Student: The target is a bacterial coproporphyrinogen III oxidase: MKIKIRKELFLAIYNNEHFSANDLKSFPLDSDEKEYLSDEYVEKKLKEMSFIGAVLSCGFDKHGDEMFSKGFMFNHIDWEVVDYDNYSEDSNYLSLKRESLLTILQDKQSALSESYSLHKRAWKHFNQLCAQHSELRPCLDQYISEHDNCRLDIKAEMLAVENAITFYKNIKQPVENGS

The starting design is a 77-residue minibinder: SRLRFFNFPFDPSEGGIERLVRKVRRYIEYFGIEDLTEEDLGEIAIFQARENFPDYPLTPEIIRRIRRIAAEIYRRR

Structure prediction before any mutation:
């Protein structure tokens, strides 16, 4: 696994057992220019490193700032230390948020399909019991009807979820690539 | 504040773990991380499951399922 990182950020993490986001933002880029890493770059790289386990939360300092240390993945990464690291977030991050919601809707669609199958099997088994023991029909007929009505309700909800999925797949693509 | 990357409940089924691993791969792609290995994908998915669902104990069976599904997803691209 290979990760690109600015030299100043890498050195700030490598040389410090514990650090906060504010510690990393305070690390100077070049003594001649007196520049600092941008807050946005530090936050995005810290988020990236935290996601994969390269850094881990290890408590809070006296100011309430979250502290980090090097995590289990840190030594397994092939670090590409560079003087410049271009990091674009906006459109890719929004795409990931859309896909998270899409995953929720697809999970709901799966759960509804399973529930539909369950009610269909229950309906079938209740009818089989009534066929074997006709005396049970007066007490089971209500349950047979309820399972049938639940199947209709589930189908209606599946249609609503399918429409929502179609809507999210089709809304506001960032760019039309016209040639 | 704690970094949270997922907003869905944990689902230990084959389908639920497939969705978790696909989302983990998407974040890895978003971050521009290169030369990901099959093992890396599995281990990051296990880590993310622990971080996002701390109240759900990951049994050895669930961990093996995550690794297997991660291997399958890695090979499909």
């Amino acid at each position: 696994m290979k990760i690109k990182i600015r030299k100043e950020l890498f050195l700030a993490i490598y040389n410090n057992e514990h650090f906060s986001a504010n510690d990393l933002k305070s690390f100077p880029l070049d003594s001649d220019e007196k520049e600092y890493l941008s807050d946005e770059y530090v936050e995005k790289k810290l988020k990236e490193m935290s996601f994969i386990g390269a850094v881990l939360s290890c408590g809070f300092d006296k100011h309430g700032d979250e502290m980090f240390s090097k995590g289990f993945m840190f030594n397994h990464i092939d670090w590409e230390v560079v003087d410049y690291d271009n990091y674009s977030e906006d459109s890719n991050y929004l795409s990931l948020k859309r896909e998270s919601l899409l995953t929720i809707l697809q999970d709901k669609q799966s759960a509804l399909s399973e529930s539909y199958s369950l009610h269909k099997r229950a309906w079938k088994h209740f009818n089989q019991l009534c066929a074997q023991h006709s005396e049970l029909r007066p007490c089971l007929d209500q349950y047979i009807s309820e399972h049938d009505n639940c199947r209709l309700d589930i189908k209606a909800e599946m249609l609503a979820v399918e429409n929502a999925i179609t809507f999210y797949k089709n809304i506001k693509q960032p760019v039309e690539n016209g040639s | 504040s704690r970094l949270r990357f997922f907003n869905f409940p944990f689902d230990p089924s084959e389908g639920g773990i497939e969705r978790l691993v696909r989302k983990v791969r998407r974040y890895i792609e978003y971050f521009g991380i290169e030369d990901l290995t099959e093992e890396d994908l599995g281990e990051i998915a296990i880590f993310q499951a622990r971080e996002n669902f701390p109240d759900y104990p990951l049994t050895p069976e669930i961990i093996r399922r995550i690794r297997r599904i991660a291997a399958e997803i890695y090979r499909r691209r």

Where do they meet?

Tutor: The target offers a helical stretch from Glu43 to Ile52, nearby strand residues including Leu56, Glu66 and Phe68, and its N-terminal Met1, Lys2 and Ile3. The binder engages this surface with two helices and adjoining loops. All structures and outcomes here are computed, with each mutation judged by comparing predicted interfaces rather than by measurement.

Student: Taking the starting design as the incumbent, what does Phe47Glu do to the binder?

Tutor: It is predicted to be severely damaging. Phe47, in the binder's second helix, lies against target Phe51, Ile52, Gly53, Leu56 and Phe72, whereas the glutamate candidate has no reliable placement. Burying a negative charge on such a nonpolar patch is probably too costly.

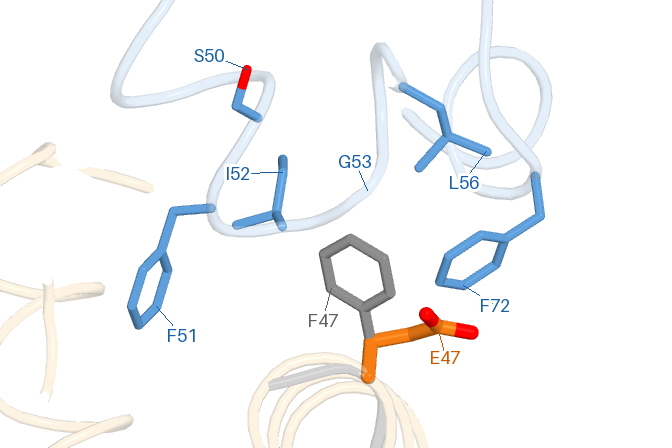
Phe47Glu overlaid on the incumbent's pose near target Phe51, Ile52, Leu56 and Phe72, with the old side chain gray, the new one orange and target residues blue. Dashes in these pictures mark polar contacts in a single prediction; the text follows the consensus of the predictions, so the two can differ.

Student: How about Ile33Trp?

Tutor: Predicted affinity falls sharply. Ile33 sits in the loop after the binder's first helix, nestled among target Met1, Ile3, Glu48 and Ile52. With tryptophan the binding position becomes uncertain, which suggests that the double ring is too bulky for this space.

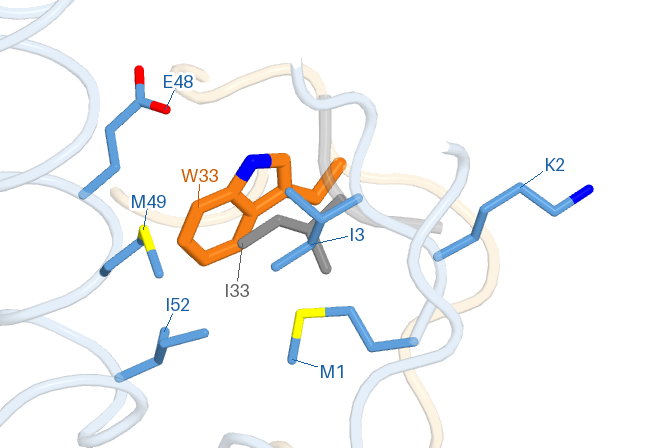
Ile33Trp with target Met1, Ile3, Glu48 and Ile52.

Student: And Arg26Leu, in the first helix?

Tutor: That is predicted to be tolerated, without a gain. Arg26 forms a salt bridge with target Glu99, while leucine only grazes Leu96 and Glu99. Binder Asp40 also picks up a hydrogen bond to the backbone of target Met1. The salt bridge seems dispensable, so Arg26 stays only because nothing improves.

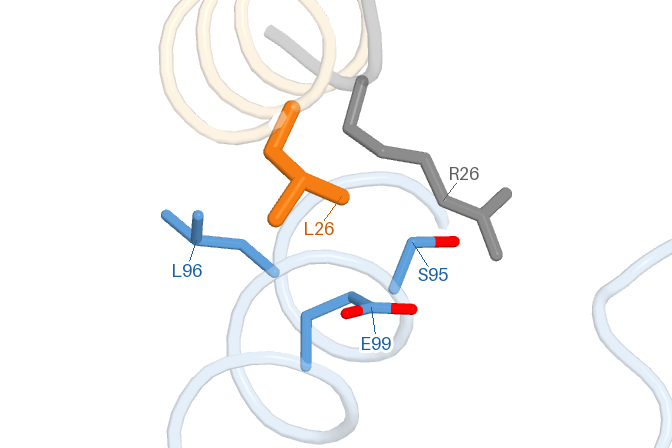
Arg26Leu beside target Ser95, Leu96 and Glu99.

Student: What happens with Phe5Tyr?

Tutor: The modelled interaction is essentially unchanged. Both rings, in the binder's N-terminal loop, rest on target Lys47 and Phe51. The added hydroxyl apparently neither helps nor interferes.

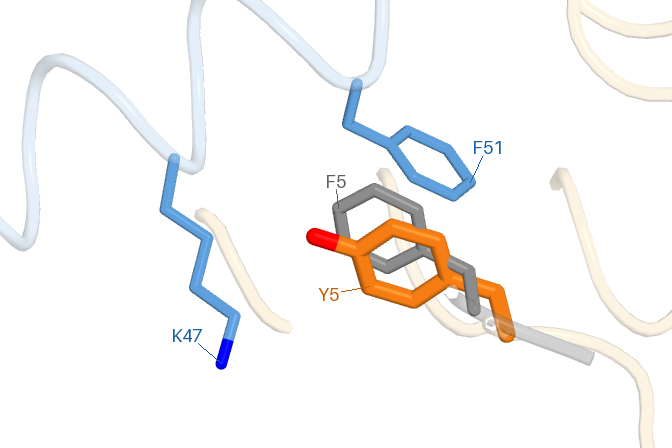
Phe5Tyr against target Lys47 and Phe51, with the incumbent overlaid on the new pose.

Student: What about Ser1Trp, at the tip of that loop?

Tutor: Predicted affinity holds level. The serine has no consistent partner, and tryptophan merely brushes target Glu66. The binder shifts, and its Tyr30 leaves target Asn92. A large ring presumably adds little without a surface to settle on.

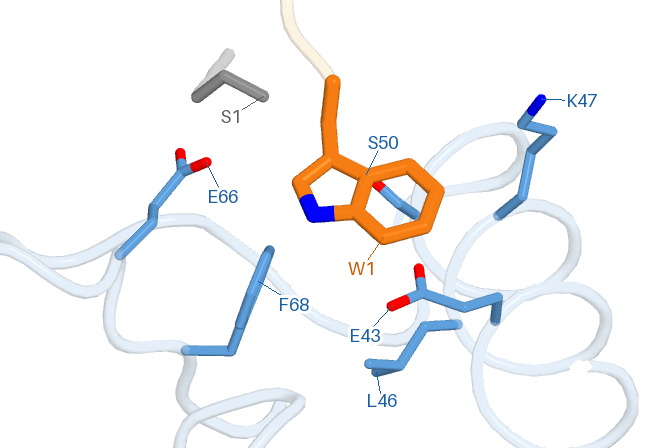
Ser1Trp near target Glu43, Glu66 and Phe68.

Student: How does Phe8Asn+Phe31Tyr+Ile44Met+Phe47Tyr fare?

Tutor: It is predicted to destabilize the complex greatly, and no dependable pose emerges. Binder Phe8 has no regular contact in the incumbent, but Phe31, Ile44 and Phe47 all touch target Phe51 and its neighbours. Two new hydroxyls and a reshaped aliphatic side chain may upset that close fit, though no single mutation can be blamed.

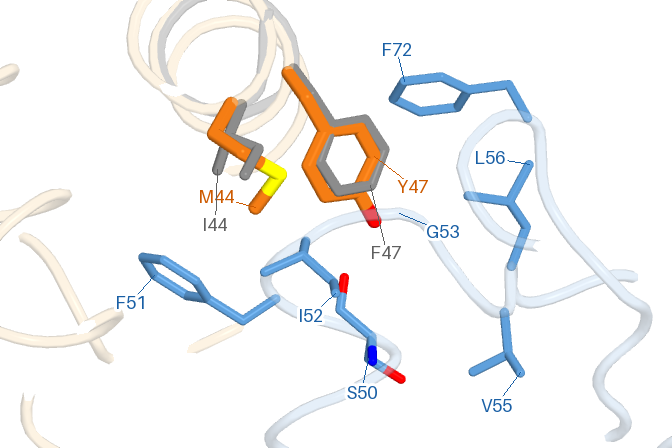
Phe47Tyr and Ile44Met overlaid on the incumbent's pose around target Phe51, Ile52, Leu56 and Phe72.

Student: What of Arg19His+Lys23Leu+Glu34Ile+Asp40Asn?

Tutor: The modelled interaction gets weaker. In the binder's first helix, position 19 trades a salt bridge with target Asp107 for contact with Glu114, and position 23 loses its faint touch on Glu99 and Ser100. Ile34 keeps the backbone hydrogen bond to target Lys2 and adds packing there, while Asn40 reaches target Met73 as well as Met1.

Elsewhere, binder Ile28 meets target Phe51, but Arg26, Tyr27 and Tyr30 each lose an interaction. The first helix may be less well seated, although the mutations cannot be separated. The starting design remains the incumbent.

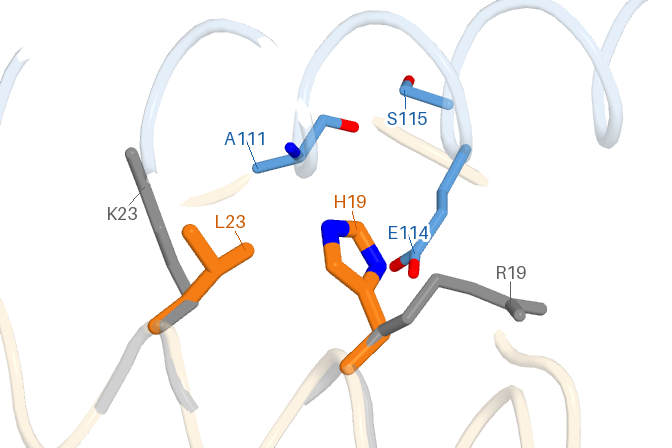
Arg19His and Lys23Leu with target Ala111, Glu114 and Ser115.

Student: Back in the N-terminal loop, what does Phe5Met give?

Tutor: No real change in predicted affinity. Methionine keeps the contact with target Phe51 but drops Lys47, and binder Phe6 also comes away from Phe51. Together with the tyrosine result, this suggests that position 5 accepts various largely hydrophobic side chains.

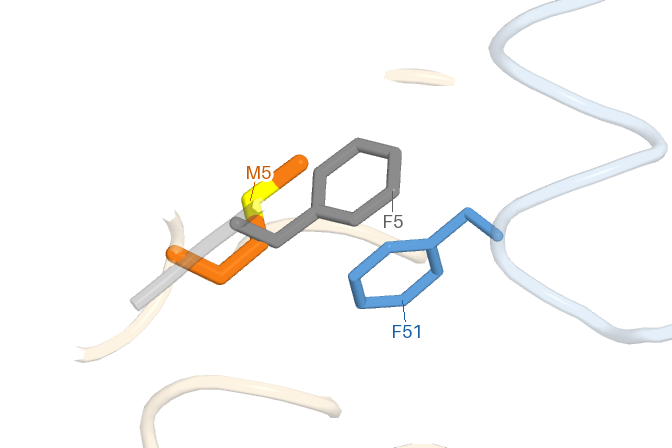
Phe5Met next to target Phe51.

Student: And Asn7Pro?

Tutor: It is predicted to be neutral. Asn7 hardly reaches target Ile104, and proline has no lasting contact. Binder Tyr30 again parts from target Asn92. The loop seems to accommodate proline's rigid backbone without benefiting from it.

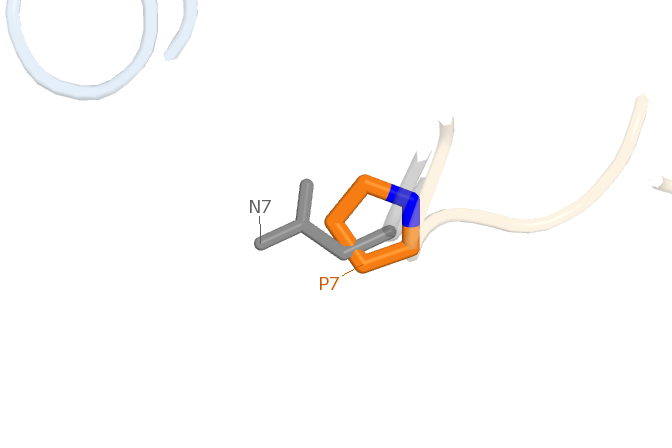
Asn7Pro, with no target residue near enough to be drawn.

Student: What does Leu3Phe do?

Tutor: It is predicted to stabilize the complex. Leu3 only skims target Leu46 and Ser50, whereas phenylalanine packs against Leu46, Lys47, Ser50 and Phe68. The broader ring probably fills a hollow that leucine leaves open. Next door, binder Arg2 gains a salt bridge to target Glu43, a backbone hydrogen bond to Glu66 and contact with Phe68. This candidate becomes the incumbent.

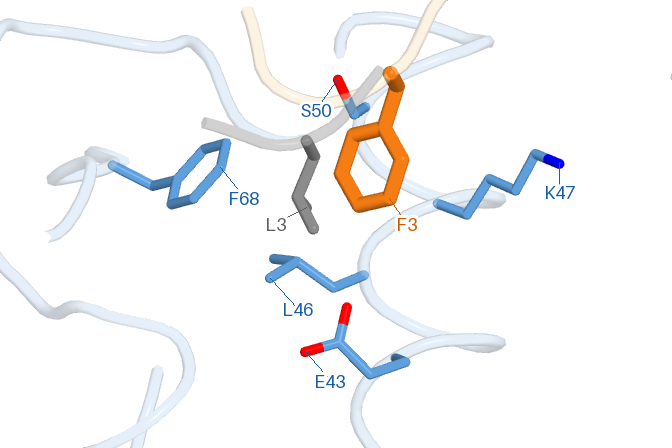
Leu3Phe among target Leu46, Lys47, Ser50 and Phe68.

Student: On top of that, what about Arg2Ala+Tyr30Lys+Phe47His+Asn52Ser?

Tutor: Predicted affinity rises, and all four mutations carry forward. Ala2 keeps the backbone hydrogen bond to target Glu66, giving up the arginine's packing and Glu43 salt bridge but also its unfavorable closeness to target Lys25. Lys30 abandons the tyrosine's contacts with target Ser95 and Leu96, and binder position 52 has no steady partner either way.

His47 still touches target Ile52 and Gly53. It loses packing on Phe51, Leu56 and Phe72 but forms hydrogen bonds to the backbone of Ser50 and Gly53. The pose shifts, bringing binder Ile28 onto target Phe51 and Phe31 onto Ile52. Some other contacts go, including Arg26's salt bridge, and binder Glu34 ends up near the like-charged target Glu80.

Student: Why would that position accept histidine but not glutamate?

Tutor: Plausibly because histidine is a compact, usually neutral ring that can donate hydrogen bonds to backbone carbonyls, which a charged glutamate cannot. Still, the gain belongs to the whole set, since Phe47His never appears alone.

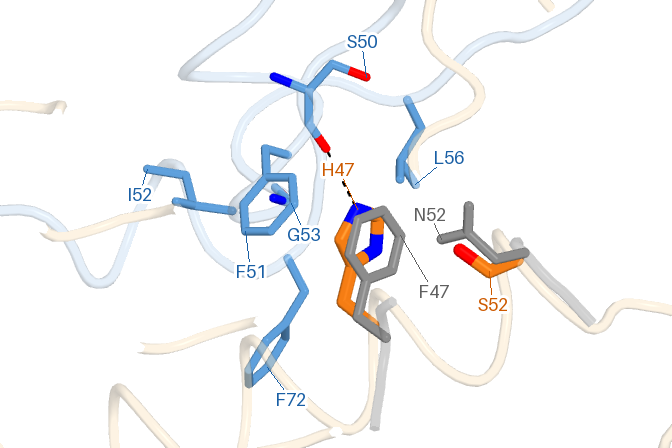
Phe47His and Asn52Ser, with target Ser50, Phe51, Ile52 and Gly53.

Student: What comes of Phe6His+Ile33Val+Asp40Leu+Glu43Tyr?

Tutor: The modelled interaction gets much weaker. His6 loses the phenylalanine's contact with target Phe51, while Val33 still touches Met1 and Ile3. Leu40 adds target Met73 but forfeits the aspartate's hydrogen bond to the Met1 backbone. Binder position 43 moves from target Met73 to Phe72, and Ile44 gains Met73.

As the pose shifts, binder Ala2 loses its bond to target Glu66, and Phe3 slips off Leu46 and Lys47. Loosening that loop may be part of the cost, but the cause cannot be assigned to one mutation. The incumbent stays.

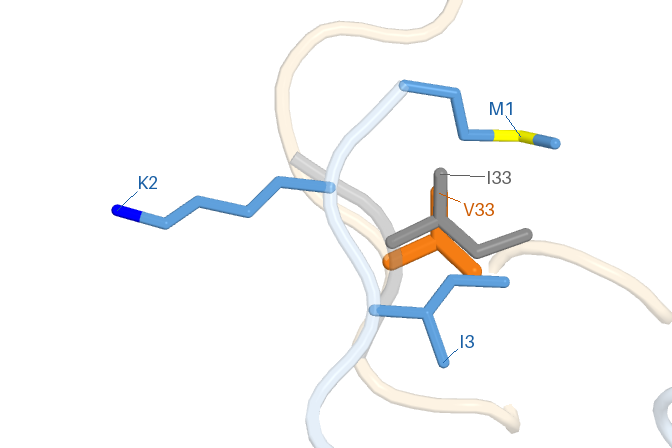
Ile33Val beside target Met1, Lys2 and Ile3.

Student: How about Leu36Trp, in the loop before the second helix?

Tutor: It is predicted to be tolerated, with no advantage. Either side chain rests on target Met1, so the extra bulk seems to find nothing more. Binder Asp35 gains a backbone hydrogen bond with Met1, and Glu34 moves away from target Glu80, while Ile28 loses target Phe51 and Phe31 loses Ile52. Leucine is retained.

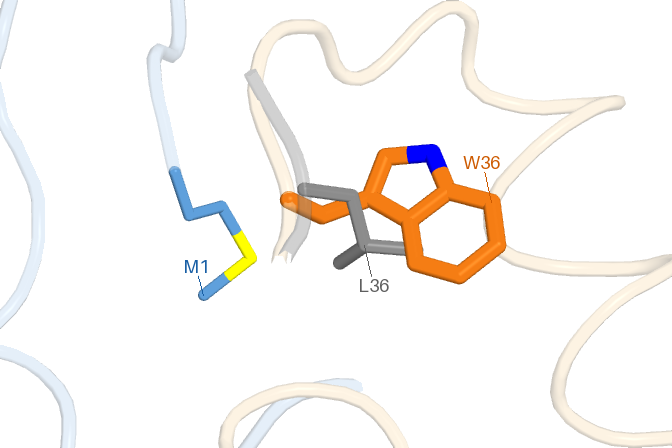
Leu36Trp against target Met1.

Student: And Phe3Ile?

Tutor: Predicted affinity falls. In place of the ring's packing on target Leu46, Lys47, Ser50 and Phe68, isoleucine makes only glancing contact with Lys47. Binder Ser1 also loses a hydrogen bond to target Glu66, amid other rearrangements. Both leucine and isoleucine trail phenylalanine, so hydrophobicity alone seems insufficient without the ring's reach and shape.

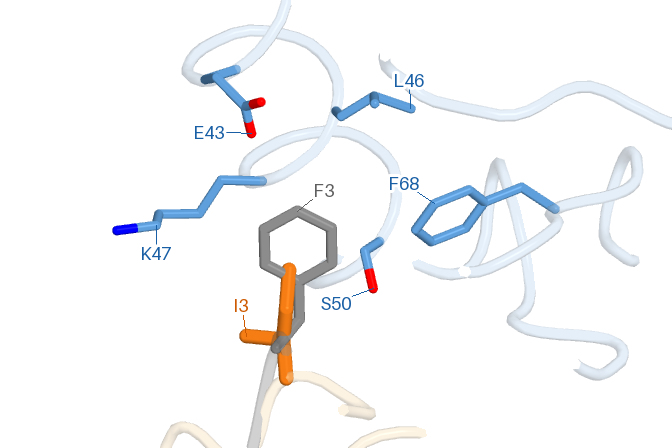
Phe3Ile near target Leu46, Lys47, Ser50 and Phe68.

Student: What does Asp40Ile do?

Tutor: It is predicted to be damaging. Asp40, in the second helix, both packs on target Met1 and hydrogen-bonds to its backbone. Isoleucine touches Met1 and Met73 but cannot make that bond. Binder Ile28 and Phe31 lose the same contacts as with Leu36Trp, where the net effect is negligible, so the missing polar interaction is the likelier cause. The asparagine and leucine candidates also fare worse, though they carry other mutations.

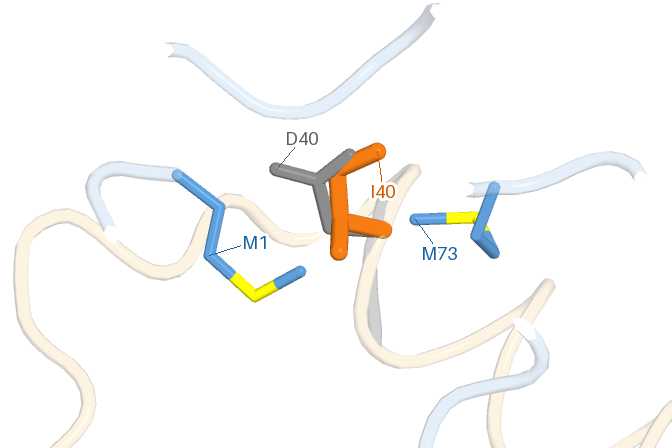
Asp40Ile with target Met1 and Met73.

Student: Which design comes out best overall?

Tutor: The incumbent, carrying Arg2Ala+Leu3Phe+Tyr30Lys+Phe47His+Asn52Ser. Its modelled interaction is far stronger than the starting design's, and its interface is confidently predicted, although whether it really binds is unknown.

Its sequence is: SAFRFFNFPFDPSEGGIERLVRKVRRYIEKFGIEDLTEEDLGEIAIHQARESFPDYPLTPEIIRRIRRIAAEIYRRR

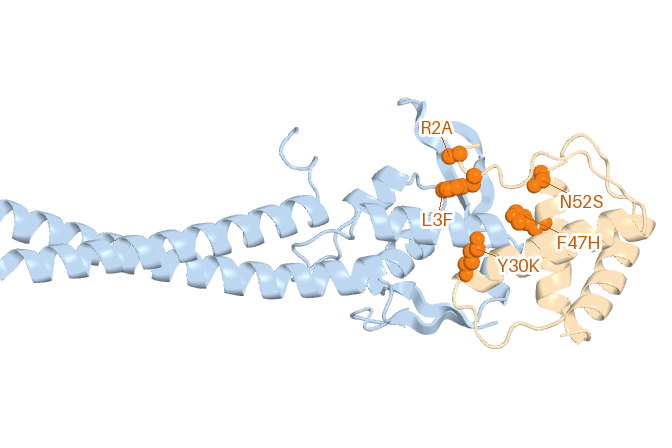
The final complex, with the target pale blue, the binder pale orange and side chains that differ from the start as orange spheres.

Student: So what does this target want from a binder?

Tutor: The predictions favor a hydrophobic cluster around target Phe51, supplied by binder Phe5, Phe6, Val24, Tyr27, Ile28, Phe31 and Ile44, with some freedom at position 5. They favor an aromatic ring at binder position 3, reaching target Leu46 and Phe68, and a modest aliphatic side chain at 33, against Met1 and Ile3.

Polar groups appear most useful where they meet target backbone: Asp40 at Met1, Gln48 at Phe51 and, as part of its set, His47 at Ser50 and Gly53. The binder's Arg26 salt bridge looks optional, and extra bulk at positions 1 and 36 brings no predicted gain. The changes to avoid are glutamate at 47, tryptophan at 33, a smaller aliphatic residue at 3 and a nonpolar replacement for Asp40.